Designing a minibinder for Jumonji domain containing 8

A phenylalanine on one strand of the target sits amid a cluster of binder side chains. The target is Jumonji domain containing 8 from birds (Neognathae), possibly a single domain of it, and the binder has 77 residues. Nothing here is measured: all structures and outcomes are computed predictions.

Target sequence: MEQLNGAVAFGIAGSGSGVPFHWHGPGYSEVIFGRKRWFLYPPDKTPHFHPNETTLAWLHHTYPALPLAERPLECTLRPGEVLYFPDRWWHATLNLDTSVFISTFLG

Starting binder: MSEEEEVVELALELILEASDKKEVYFNDDEITVKMTEEELEEFFEENRETPNESFKEFIETVFKAFKRLNEKFKELQ

Backbone model:
């Protein structure tokens, strides 16, 4: 996964796609169209996931078996809603619809 | 044409127009173009006068989203 510093990313993604768990510097992301679900962990709480597993596969096969204490923070972004991801927080995404989004990375 | 199909076409057109001097990334079914804040502002100025009204409106929506986030961030610093 590529680290982004001082960058803006504009993107489009299909329903059911997403980016598996990773971390980088802080930033924020906004959905312009569609719905994007985020799963987050703080820096000191490494998620249980398989590196070659898509987020959708993780949601179906790994997530249901997680102990309560190992479940992530979750939210679903809709058009006009913004998520701030703090420095070094783990995150994974799942597009619930075809989604269009813009992200900015602070450093 | 459905709203989804129209948005997809407009987003892909934006990526294609921006890709001339910017890197495009493919990850599974996600396509992104990455640029600096300065490059994004230059892109929007260069496309301010596009004859395609739907594309112009889409670009303005994207630029407004960027401006909104950038202003909110400045207030927090």
């Amino acid at each position: 996964m590529e680290q982004l510093n001082g960058a803006v990313a504009f993107g489009i993604a299909g329903s059911g796609s997403g980016v598996p768990f990773h971390w980088h510097g802080p930033g924020y992301s906004e959905v312009i169209f569609g719905r994007k679900r985020w799963f987050l962990y703080p820096p000191d709480k490494t998620p249980h996931f398989h590196p070659n597993e898509t987020t959708l596969a993780w949601l179906h096969h790994t997530y249901p078996a997680l102990p309560l204490a190992e479940r992530p923070l979750e939210c679903t972004l809709r058009p006009g809603e913004v998520l701030y991801f703090p420095d070094r927080w783990w995150h994974a995404t799942l597009n619930l619809d075809t989604s269009v989004f813009i992200s900015t990375f602070l450093g | 044409m459905s709203e989804e199909e129209e948005v997809v076409e407009l987003a892909l057109e934006l990526i294609l127009e921006a890709s001339d001097k910017k890197e495009v990334y493919f990850n599974d079914d996600e396509i992104t173009v990455k640029m600096t804040e300065e490059e994004l502002e230059e892109f929007f100025e260069e496309n301010r006068e596009t004859p395609n009204e739907s594309f112009k409106e889409f670009i303005e929506t994207v630029f407004k989203a960027f401006k909104r986030l950038n202003e909110k961030f400045k207030e927090l610093q």

That phenylalanine is target F10. The binder's second strand pairs with the strand carrying it, while the first and third helices lie alongside. Every replacement is made in the binder, on the best design so far, called the current lead.

Round 1. Which better describes the E37R and F58Y variant: a stronger binder than the current lead, or a weaker one? Prediction: Much weaker. E37, in the second helix, grazes target G6 and V8, and F58, in the third, rests against target F10. The variant cannot be placed reliably. An added hydroxyl may suit the greasy surroundings of F10 poorly, but the charge reversal could also be responsible.

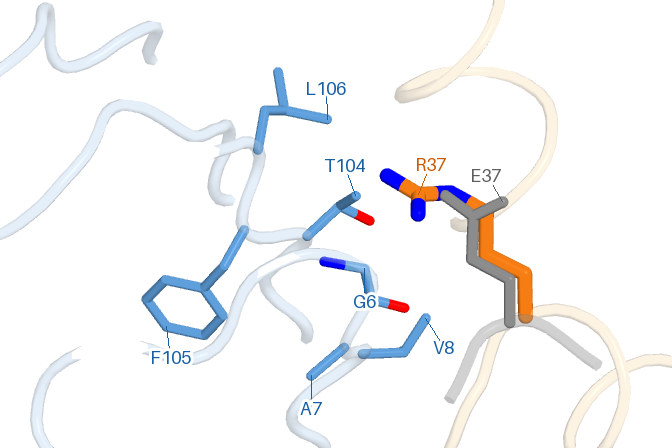
E37R near target G6, A7 and V8, with the old side chain gray, the new one orange and target residues blue. The close-ups each come from a single predicted structure, whose polar contacts are dashed; the text follows the consensus of the predictions, so the two can differ.

Round 2. Would dropping L40V with V62N from the panel mean missing a better binder? Prediction: No, binding declines sharply. L40, in the second helix, only brushes target V8 and I102, while V62, in the third, meets target F10 and I32. No dependable binding position emerges. A polar amide between hydrophobic residues is a plausible cause, though the shortened leucine may contribute.

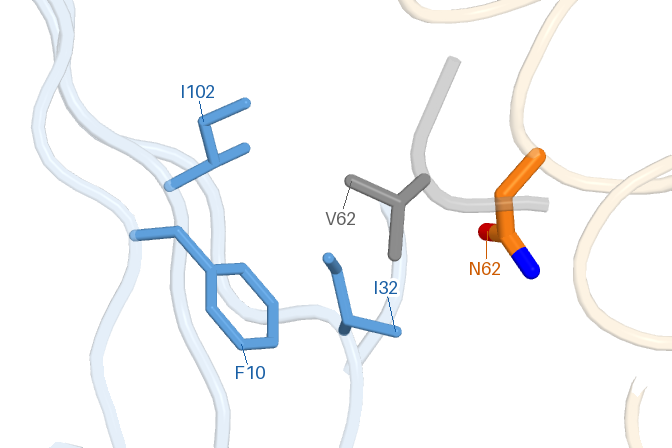
V62N, laid onto the earlier design's pose, with target F10, I32 and I102.

Round 3. Could you check whether the version with L14P and F73L is a better binder than the current lead? Prediction: It is a far poorer one. First-helix L14 lies against target F10, a contact proline does not hold, and binder E3 and E4 lose their contacts with target F33 and T98, respectively. In the third helix, L73 keeps the phenylalanine's contact with target L106 and adds Y28. Proline distorting the first helix is the likelier explanation.

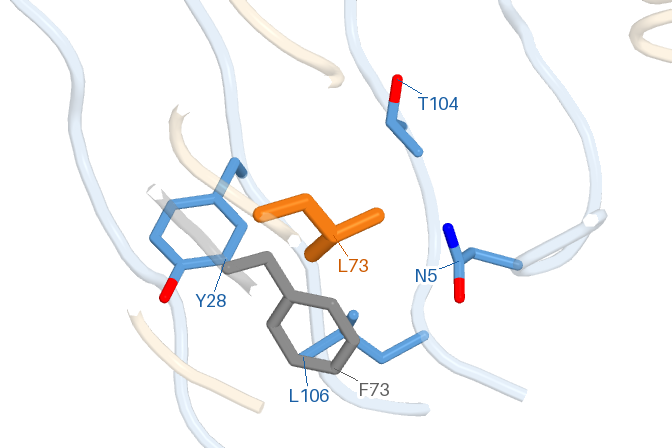
F73L with target N5, Y28, T104 and L106.

Round 4. Quick check on E30W: gain, loss, or wash? Prediction: A wash. On the second strand, binder E30 touches target A13 and F101, forms a salt bridge with K36 and hydrogen bonds to N95. Tryptophan keeps only the A13 contact, while binder L12 and I15 reach target I12. The polar links seem dispensable, or else are offset by the new packing.

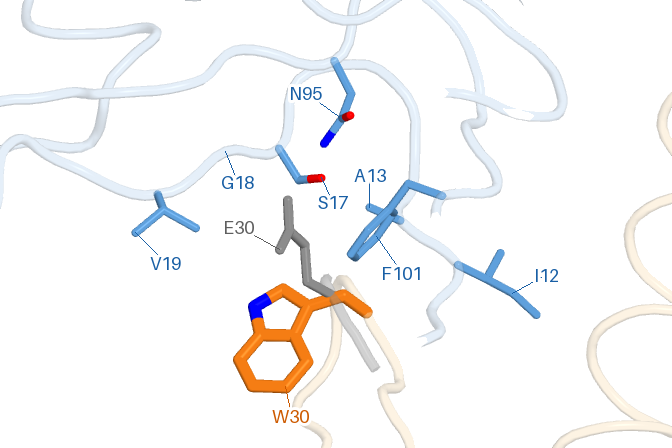
E30W with target A13, N95 and F101.

Round 5. Would K34E with N70R be a step backward? Prediction: No, more like standing still. Second-strand K34 lies against target L4 and A9, and glutamate retains only A9. Third-helix N70 has no lasting target contact, and arginine just grazes target L4. Neither change appears to add or remove much.

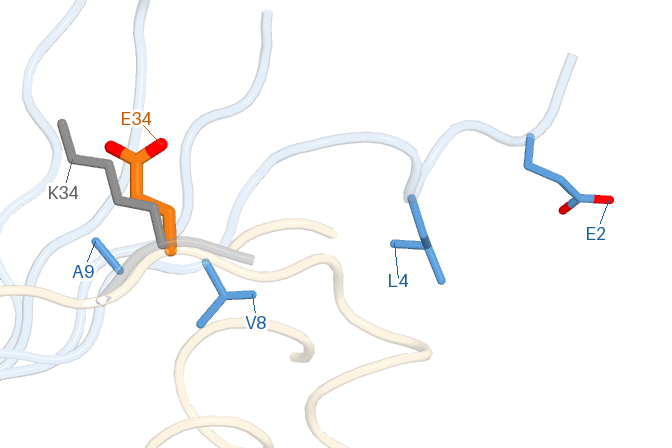
K34E with target E2, L4, V8 and A9.

Round 6. Is the E4M variant stronger or weaker than the current lead? Prediction: Weaker. Binder E4, early in the first helix, touches target F33 and T98 and hydrogen bonds to T98. Methionine keeps F33 but loses T98 entirely, which suggests that a hydrogen-bonding tip is useful here.

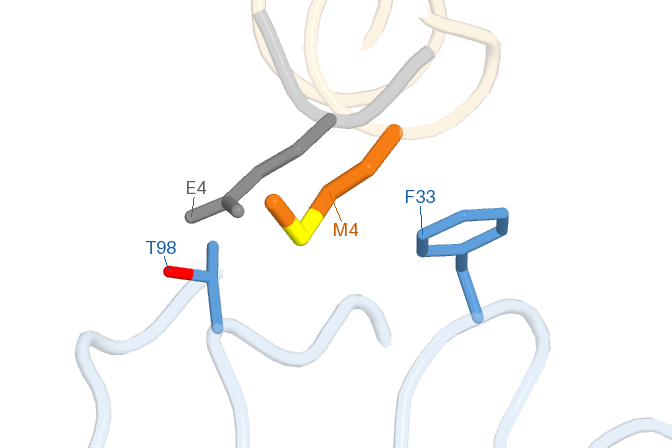
E4M with target F33 and T98.

Round 7. If D28E with F58R were set aside, would a better binder be missed? Prediction: No, binding falls steeply. Loop residue D28 makes only glancing contact with target G18, whereas F58 leans on target F10. The variant has no trustworthy placement. Trading an aromatic ring for a charge beside F10 probably matters more than lengthening the acid, although the two are not tested apart.

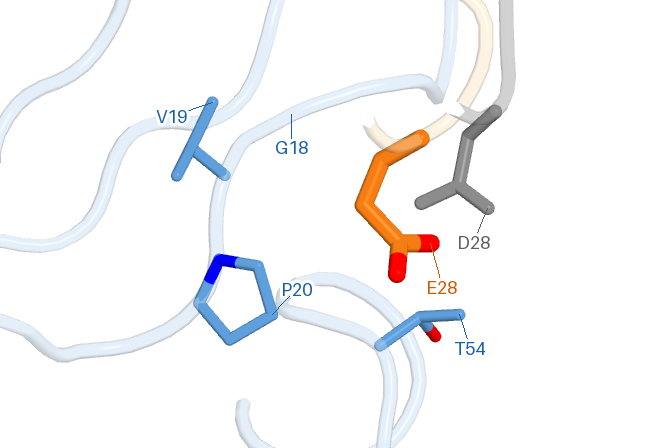
D28E with target G18, V19, P20 and T54.

Round 8. Does the version with I15W and T32A bind better than the current lead? Prediction: No, far worse. In the first helix, tryptophan keeps the isoleucine's contact with target F10 and adds I12, but binder A11 loses F10. On the second strand, T32 fits against target F10, G11 and F101, whereas alanine only skims F10 and G11. Crowding by the large ring, a gap left by alanine, or both could explain the decline.

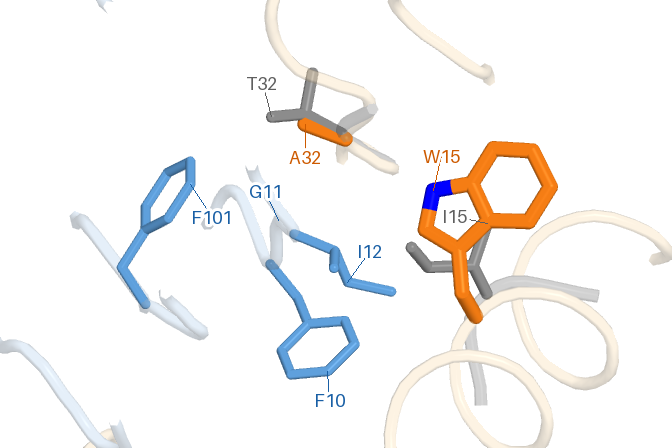
T32A and I15W with target F10, G11, I12 and F101.

Round 9. R68W with N70E: gain, loss, or wash? Prediction: A wash. Both lie in the third helix. R68 gives up its salt bridge with target E30, and tryptophan merely brushes target V82. Glutamate at 70 grazes target Y28, and binder F73 picks up target Y84. The salt bridge does not appear essential.

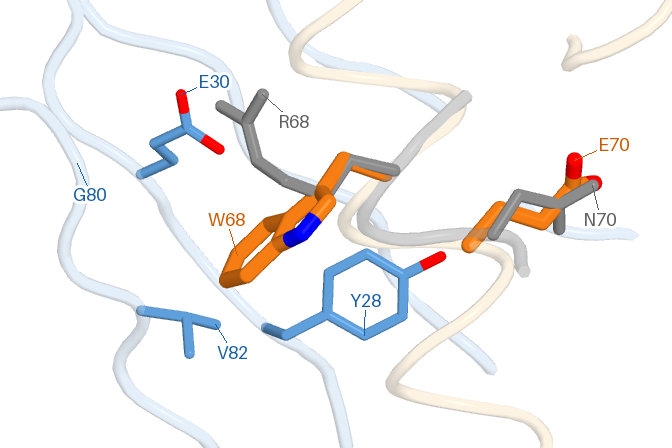
R68W and N70E with target Y28, E30 and V82.

Round 10. Would L14K set this binder back? Prediction: Yes, binding worsens greatly. L14 presses on target F10, and with lysine the binder has no reliable position. As this replacement stands alone, it points directly to position 14. Together with the proline variant, it suggests a need for a hydrophobic residue that suits a helix.

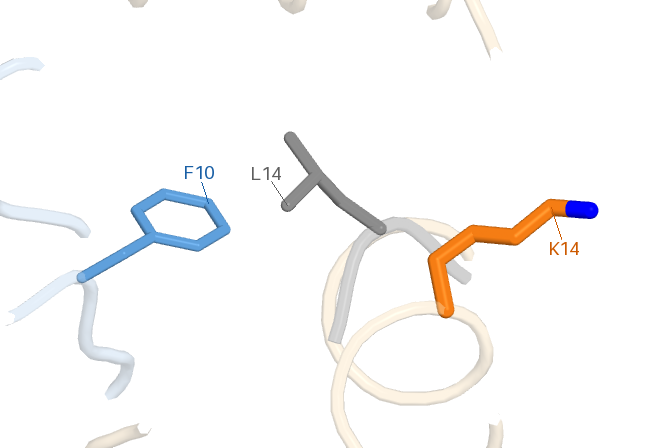
L14K beside target F10.

Round 11. Which describes the N70F variant, a stronger binder or a weaker one? Prediction: A stronger one. Where asparagine makes no lasting contact, phenylalanine settles against target V8 and T104. Binder M35, F66 and F73 also gain contacts with target V8, I102 and G27, respectively. The ring probably fills a nonpolar space that arginine and glutamate leave unused. N70F enters the current lead.

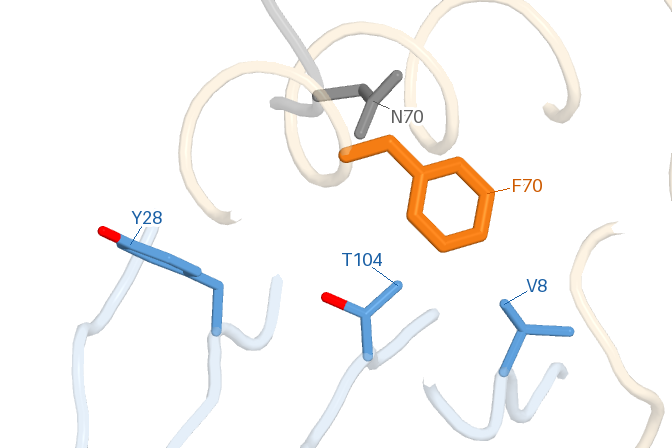
N70F with target V8, Y28 and T104.

Round 12. Would leaving out I31S with F73T mean missing a better binder? Prediction: No, binding drops a long way. Second-strand I31 pairs by its backbone with target I12, and F73 now spans target L4, G27, Y28, T104, F105 and L106. The variant cannot be positioned with confidence. Serine may weaken the strand, and threonine is probably too short for that broad patch.

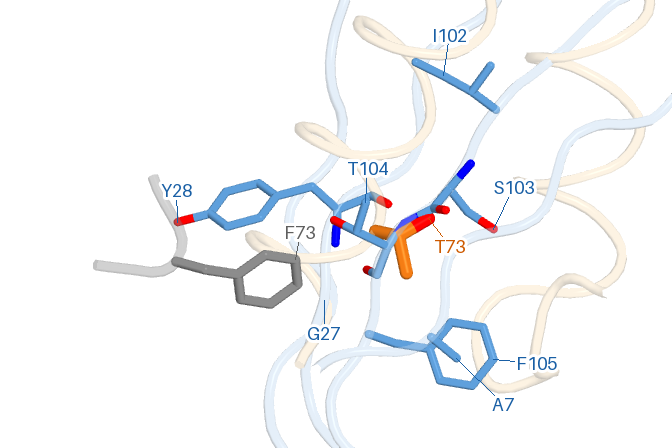
F73T, laid onto the earlier design's pose, with target G27, Y28, T104 and F105.

Round 13. Could you tell me whether the A65R version binds better than the current lead? Prediction: No, it is a poorer binder. Third-helix A65 lightly touches target E30 and I102. Arginine meets both and forms a salt bridge with that glutamate. Elsewhere, some contacts form, but binder E4, A11 and M35 lose their packing against target T98, I12 and V8, respectively. The long side chain may shift the fit at a cost the salt bridge cannot repay.

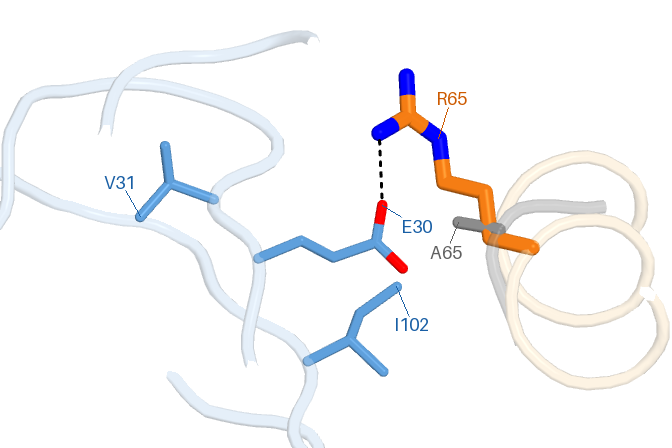
A65R with target E30, V31 and I102.

Round 14. Quick check on I31E with V33R: gain, loss, or wash? Prediction: A large loss. Binder I31 and V33 make backbone hydrogen bonds with target I12 and F10, respectively, and the V33 side chain also touches F10. No credible placement remains. Those backbone bonds are possible with charged residues too, so the likely trouble is losing branched, hydrophobic side chains that favor a strand.

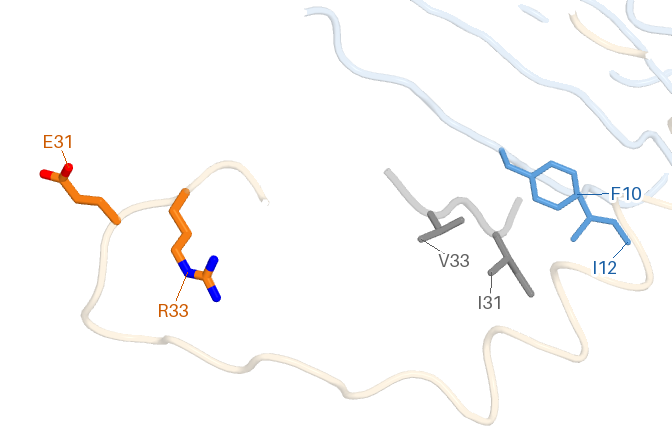
V33R and I31E, laid onto the earlier design's pose, with target F10 and I12.

Round 15. Would E37I with F73M be a step backward? Prediction: No, a step forward. Isoleucine turns the glutamate's faint contact with target L4 and G6 into proper packing. Methionine keeps the phenylalanine's contacts except target G27. Binder F70 also reaches target L4, while binder T32 shifts from target F10, G11 and F101 to A9. Better nonpolar cover for L4 may explain the gain, but neither replacement can be credited alone. Both join the current lead.

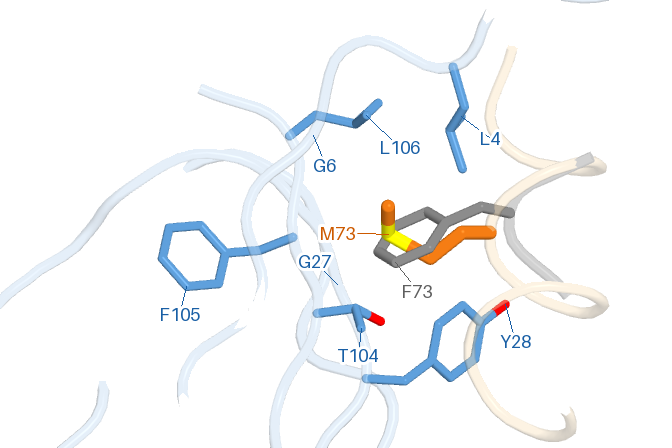
F73M with target L4, Y28, T104, F105 and L106.

Round 16. Is the variant with V33F and V62Y stronger or weaker than the current lead? Prediction: Much weaker. Both valines touch target F10, V33 from the paired strand and V62 from the third helix, where it also meets target I32. With the aromatic rings, the binder's position becomes uncertain. They probably overfill the space around F10, though either alone might be responsible.

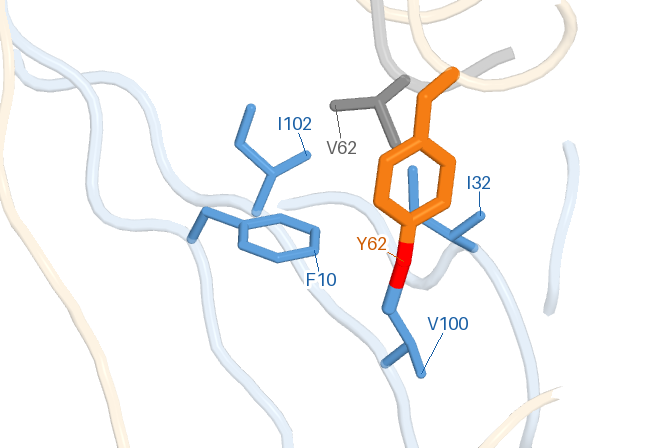
V62Y with target F10, I32, V100 and I102.

Round 17. Would dropping D28G with F66I mean missing a better binder? Prediction: No, it binds about the same. D28 now touches target S17 and hydrogen bonds to the backbone of G18, while glycine bonds to G18 through its own backbone. In the third helix, isoleucine keeps the F66 contact with target V8 and trades T104 for I102. The changes may each be neutral or may cancel, and neither is carried forward from this round.

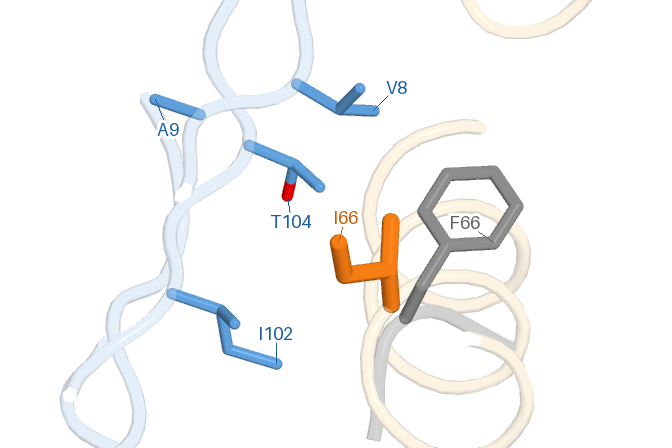
F66I with target V8, A9, I102 and T104.

Round 18. Please check the version with M35V and M73Y: is it a better binder than the current lead? Prediction: No, a far poorer one. On the second strand, valine preserves the backbone bond from position 35 to target V8. Tyrosine at 73 retains target L106 but loses L4, Y28, T104 and F105, and binder D28 loses target S17 and G18. Since phenylalanine fits at 73, the hydroxyl may be the obstacle, though M35V could share the blame.

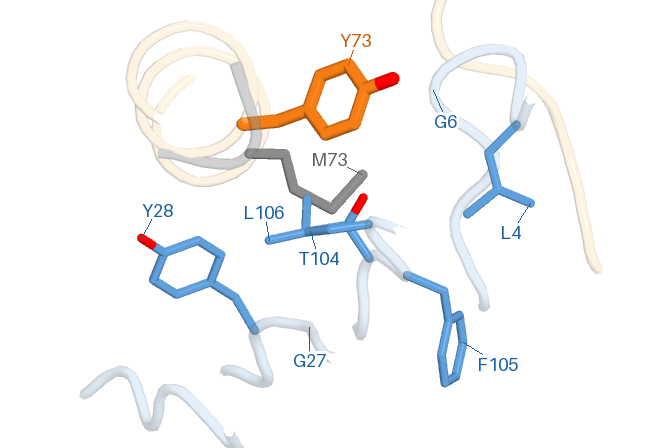
M73Y with target L4, Y28, T104, F105 and L106.

Round 19. D28G with D29G: gain, loss, or wash? Prediction: A gain. G28 again replaces the aspartate's contacts with a backbone bond to target G18. Its loop neighbor D29 has a backbone bond to target G14, whereas G29 only skims target A13, G14 and S17. Binder E30 reaches target V19, and binder T32 regains target G11 and F101. The glycines may let the loop turn more comfortably, but the contacts do not settle this, as similar ones appear in round 17 without a gain. Both are kept.

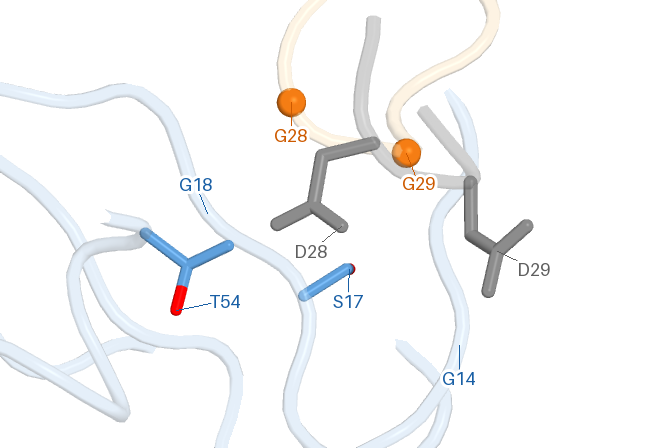
D28G and D29G with target G14, S17, G18 and T54.

The best design overall carries D28G, D29G, E37I, N70F and F73M. It is predicted to bind far better than the starting design, with a confidently modelled interface.

Final binder: MSEEEEVVELALELILEASDKKEVYFNGGEITVKMTIEELEEFFEENRETPNESFKEFIETVFKAFKRLFEKMKELQ

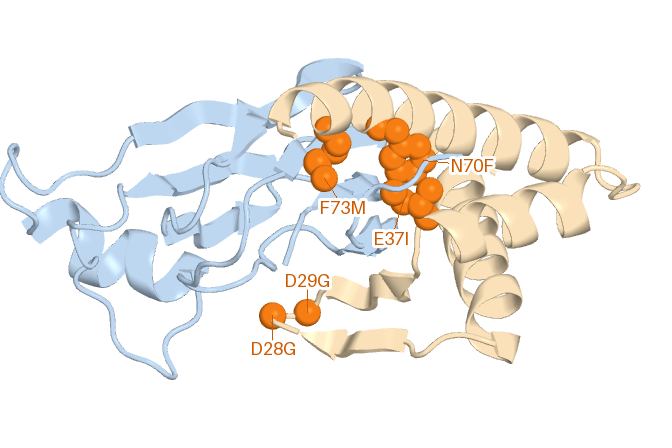
The whole final complex, with the target pale blue, the binder pale orange and side chains that differ from the start as orange spheres.

What does this target want from a binder? The predictions favor a strand, with binder I31, V33 and M35 pairing with the backbone of target I12, F10 and V8, and a snug hydrophobic surround for target F10. Binder A11, L14, I15, T32, V33, F58 and V62 provide that surround. Variants that put charge, polarity, proline or extra bulk there fare badly, although only L14K is tested alone.

At a second patch, around target L4, V8, Y28 and T104, the predictions favor nonpolar side chains: phenylalanine at binder position 70 and, as a pair, isoleucine at 37 and methionine at 73. Variants with threonine or tyrosine at 73 do poorly, each alongside another change.

Around the edges, they favor glutamate at binder position 4 to hydrogen bond with target T98, alanine over arginine at 65, and glycines together at 28 and 29. Salt bridges appear to count for less than fit: those from binder E30 and R68 can go with little predicted change, and the variant that adds one at 65 is predicted to bind worse.